User: What chemical problem does a binder face on this CobQ/CobB/MinD/ParA nucleotide binding domain-containing protein?

Target: MANIKLICGHYGCGKTNLAINMALDTAKKGSPVILVDLDIVNPYFRSSDYADLIKNAGVRIIAPNFGHTNLDLPSLPAEIYSIFEFDGDVIIDVGGDDVGSTVLGRFSKQIESCGYQMLYVINKHRVMTASPEESVQMLHDIESACRLKATGIVNNSHLKQETTKQTILESIDYAKETAKQLCIPLLFTTAPRYLAKDLREIEYLYPIDVYVKTLWE

Starting minibinder: SEEKRAKILRIFFENQEKFAIVFLLTAKQAAEDGGDGEESEEAFKRAWRFFRYNMEQHRQDAKRALR

Reply: Its two helices must cover a surface that mixes greasy side chains, such as the target's L71, L73 and W216, with charged ones, such as R126 and D141. Burying the former pays, while burying the latter without a partner costs. Nothing here is assayed: all structures and binding effects are model predictions. Each trial modifies the incumbent, the best design so far.

User: Is this binder improved by R46->Y + N54->I?

Reply: It appears not; predicted binding worsens sharply. Binder R46 pairs with target D98, and binder N54 hydrogen-bonds to target H10. The replacements offer neither that charge nor that amide, but the variant has no reliable pose, so the cause is uncertain.

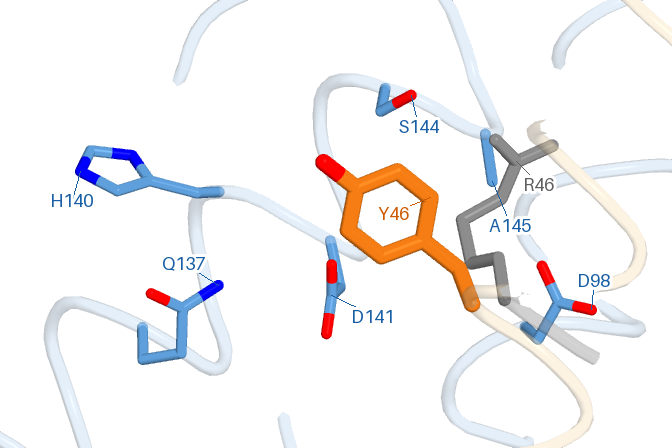
R46->Y overlaid on the earlier pose near target D98, D141 and S144, with the old side chain gray, the new orange and target residues blue. Throughout, dashed lines are the polar contacts of just the one model drawn; only those that persist from model to model count as bonds in the text.

User: How does Q57->H + A65->V compare with the incumbent?

Reply: It falls far short in predicted affinity. Binder Q57 hydrogen-bonds to the backbone of target V127 and M128, and histidine loses those bonds, perhaps because its ring cannot align. Valine at 65 still touches target W216.

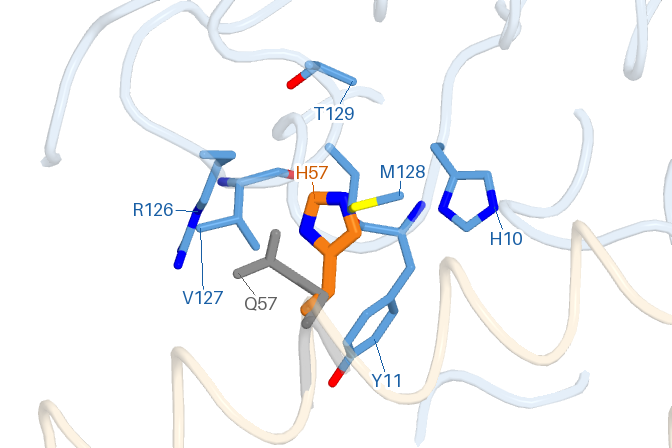
Q57->H beside target H10, R126, V127 and M128.

User: Describe the predicted consequence of V22->A + D33->E.

Reply: Improvement. Binder position 22 trades target V41 and V99 for D97, while position 33 loses its salt bridge to target R106. These contacts do not explain the gain, but both substitutions carry forward.

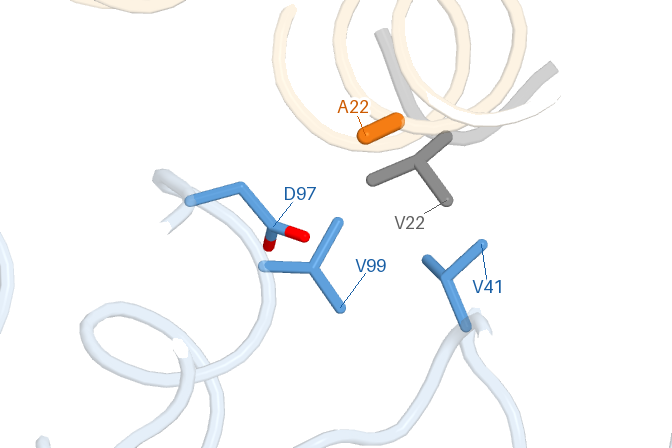
V22->A among target V41, D97 and V99.

User: How's binding affected by F19->K + A47->S?

Reply: Very negatively, the model predicts, with no dependable pose. Binder F19 rests on target Y11, whereas binder A47 only grazes target D98. Swapping an aromatic contact for a charge is the likelier cause.

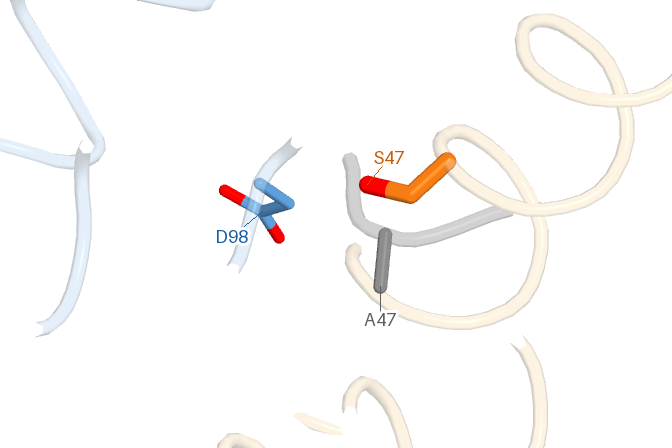
A47->S overlaid on the earlier pose near target D98.

User: So if I introduce L25->D + A65->I, does binding go down?

Reply: Yes, it is predicted to drop steeply, and the pose becomes uncertain. Binder L25 lies against target L71, D72 and L73, where aspartate would plausibly meet both grease and a like charge. Isoleucine also adds bulk beside target W216.

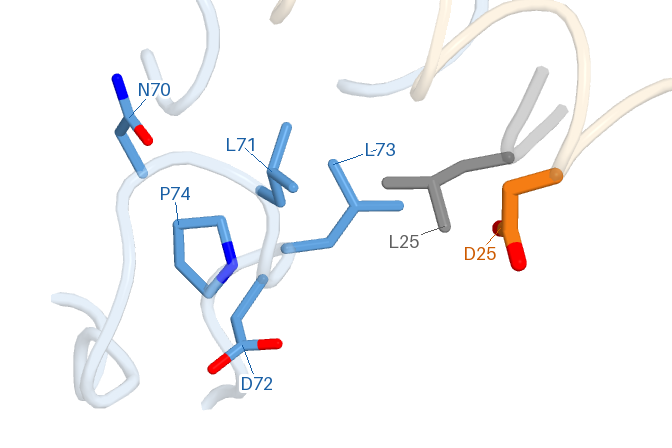
L25->D beside target L71, D72 and L73.

User: Is the binder improved by L25->K + A47->E?

Reply: It appears not; predicted binding worsens. Binder K25 keeps touching target L71 and L73, probably through its long hydrocarbon stem, and bonds to L71's backbone. However, binder K28 loses its salt bridge to target D72, and binder E47 brings a like charge near target D98.

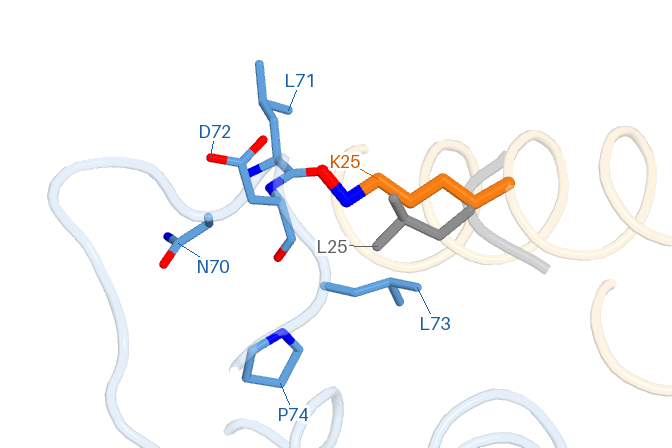
L25->K beside target L71, D72 and L73.

User: How does T26->I + A47->R + D61->L compare with the incumbent?

Reply: It falls well below in predicted affinity, without a trustworthy pose. Binder T26 sits against target D98 and V99, A47 is also near D98, and binder D61 pairs with target R126. Crowding around D98 or losing that salt bridge could be responsible.

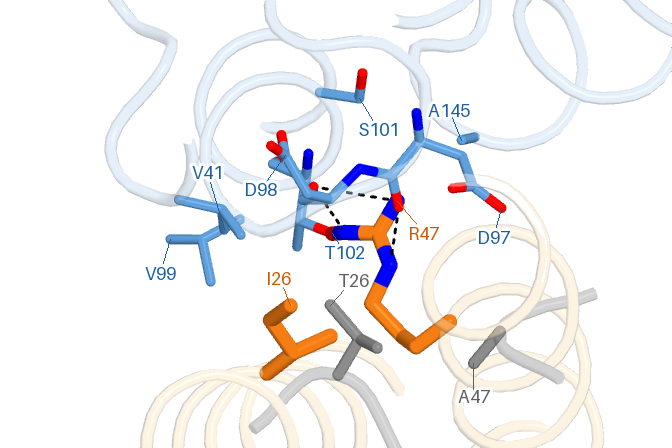
T26->I + A47->R near target D97, D98 and V99.

User: What is predicted for K28->R + Y53->R?

Reply: Improvement. Binder R53 keeps tyrosine's contacts with target M128 and M138 and adds a salt bridge to target D141. Arginine seems suited here, with a stem for the methionines and a charged tip for the acid. Binder R28 still bonds to target L71's backbone but loses the D72 pairing. Both carry forward.

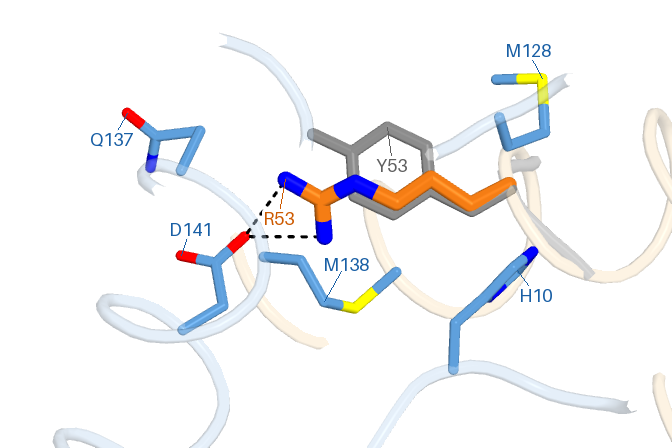
Y53->R among target M128, M138 and D141.

User: How's binding affected by I8->Y + F19->P?

Reply: Very negatively, by prediction. Binder position 8 loses target W216, and position 19 loses target Y11 and V41. Proline may also distort the first helix.

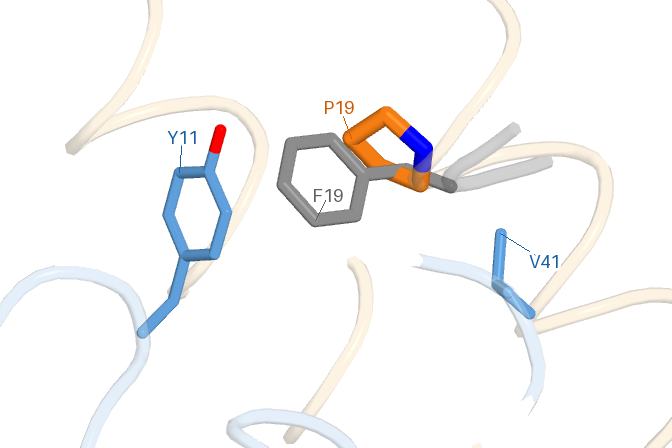
F19->P near target Y11 and V41.

User: If I introduce I8->F + H58->Q, does binding go down?

Reply: Yes, the modelled drop is large. Binder F8 still touches target W216, and Q58 preserves the hydrogen bond to target Y11. But binder positions 12, 58 and 62 all lose W216, suggesting that the pocket around this tryptophan is disrupted.

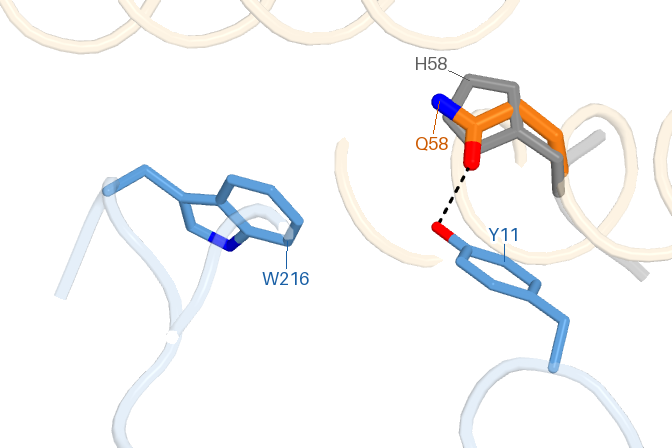
H58->Q near target Y11 and W216.

User: Is the binder improved by R53->M + A65->V?

Reply: It appears not; computed binding weakens. Methionine retains target M128 and M138 but gives up the D141 salt bridge, supporting a role for charge at binder position 53. Valine still touches target W216, though it may share the blame.

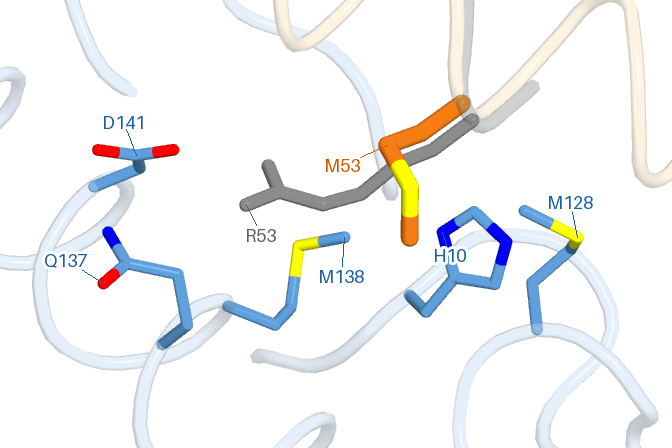
R53->M among target M128, M138 and D141.

User: How does F12->Y + F19->E + Q29->E compare with the incumbent?

Reply: It falls far short in predicted affinity, with no convincing pose. Binder F12 touches target W216, F19 covers target Y11 and V41, and Q29 is peripheral. Making those aromatic contacts more polar probably hurts.

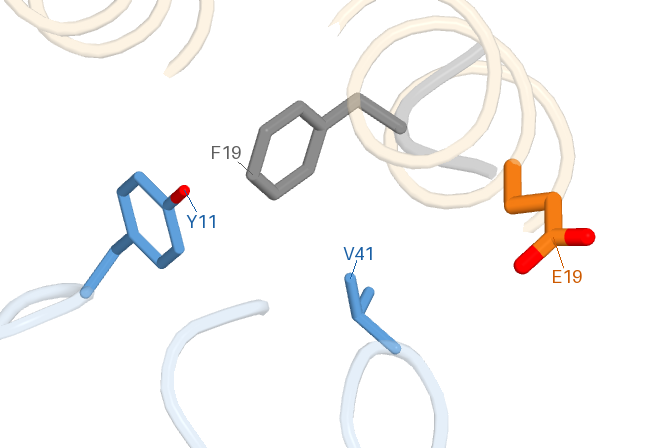
F19->E overlaid on the earlier pose near target Y11 and V41.

User: What is the predicted effect of L25->I + N54->L + Q60->A?

Reply: None, roughly. Binder I25 keeps target L71 and L73 and adds V99. Binder L54 exchanges a hydrogen bond to target G96's backbone for contact with Y11 and D97, while A60 mostly withdraws from target V127. Gains and losses may cancel, and the incumbent stays.

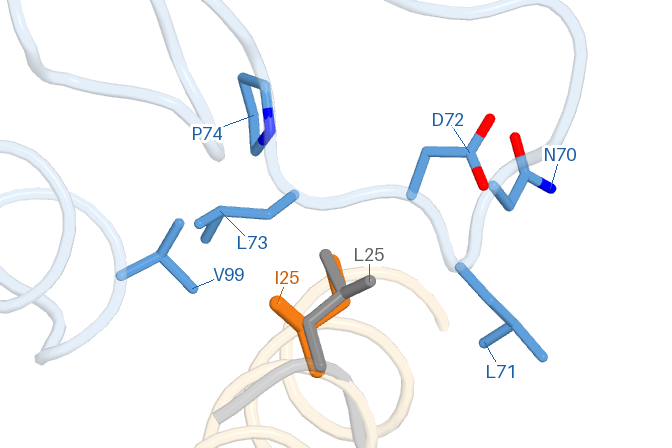
L25->I among target L71, L73 and V99.

User: How's binding affected by K7->R + D61->V?

Reply: Very negatively, in the prediction. Binder R7 gains a bond to target L215's backbone, but V61 leaves target R126 and W216 for Y44. Losing the salt bridge may let the binder shift.

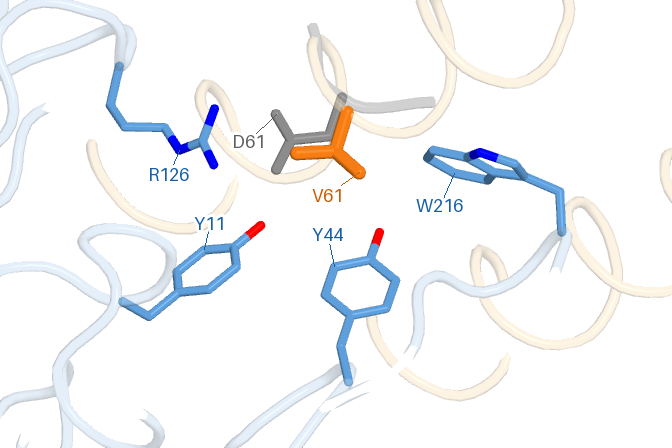
D61->V near target Y44, R126 and W216.

User: If I introduce L25->I + T26->S + Q57->D, does binding go down?

Reply: No, it is predicted to rise, and all three carry forward. Binder D57 keeps the backbone bonds to target V127 and M128, adding a hydrogen bond to H10 and a salt bridge to R126. Binder S26 retains threonine's bond to target D98, and I25 again reaches V99. Aspartate's polar fit is a plausible explanation, though no variant isolates it.

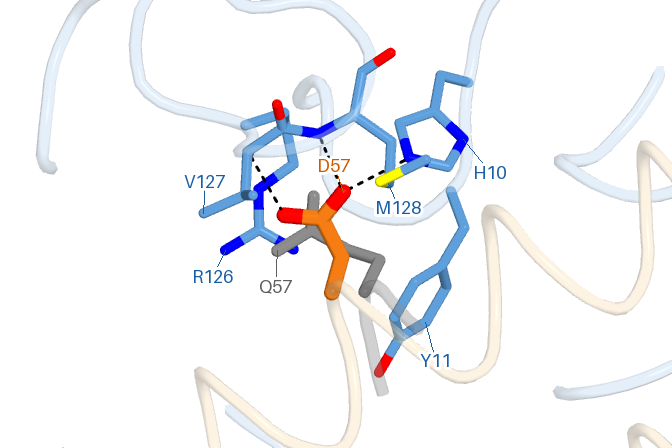
Q57->D among target H10, R126, V127 and M128.

User: Which design is best overall?

Reply: The one combining V22->A + L25->I + T26->S + K28->R + D33->E + Y53->R + Q57->D. Its modelled interface is confident, and its predicted binding is far better than the start's.

Final sequence: SEEKRAKILRIFFENQEKFAIAFLISARQAAEEGGDGEESEEAFKRAWRFFRRNMEDHRQDAKRALR

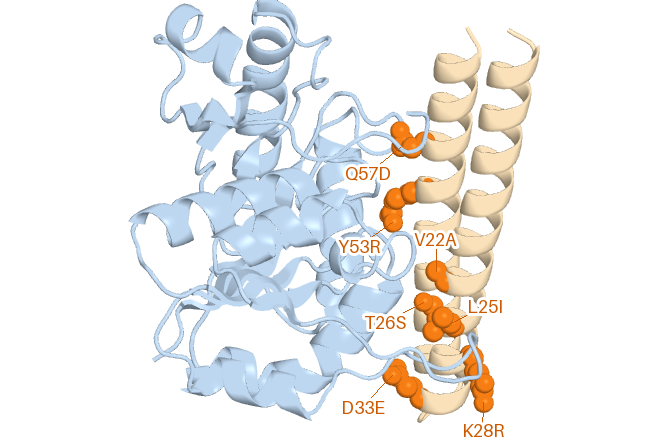
The final complex, target pale blue and binder pale orange, with side chains that differ from the start as orange spheres.

User: What does this target want from a binder?

Reply: The predictions favor matching each patch's chemistry, though grouped substitutions leave individual credit uncertain. The greasy patches suit binder F19 against target Y11 and V41, leucine or isoleucine at 25 against target L71 and L73, and binder I8, F12, H58 and a small A65 around target W216.

The polar patches suit binder arginine at 53 near target D141, acids at 57 and 61 near target R126, and a small hydroxyl side chain at 26 near target D98. Binder R46 and F50 also line the target helix bearing D141.

The predictions disfavor charge at binder positions 19 and 25, proline at 19, aromatics at 8, histidine at 57, extra bulk at 47 or 65, and hydrocarbon side chains in place of the charges at 53 and 61.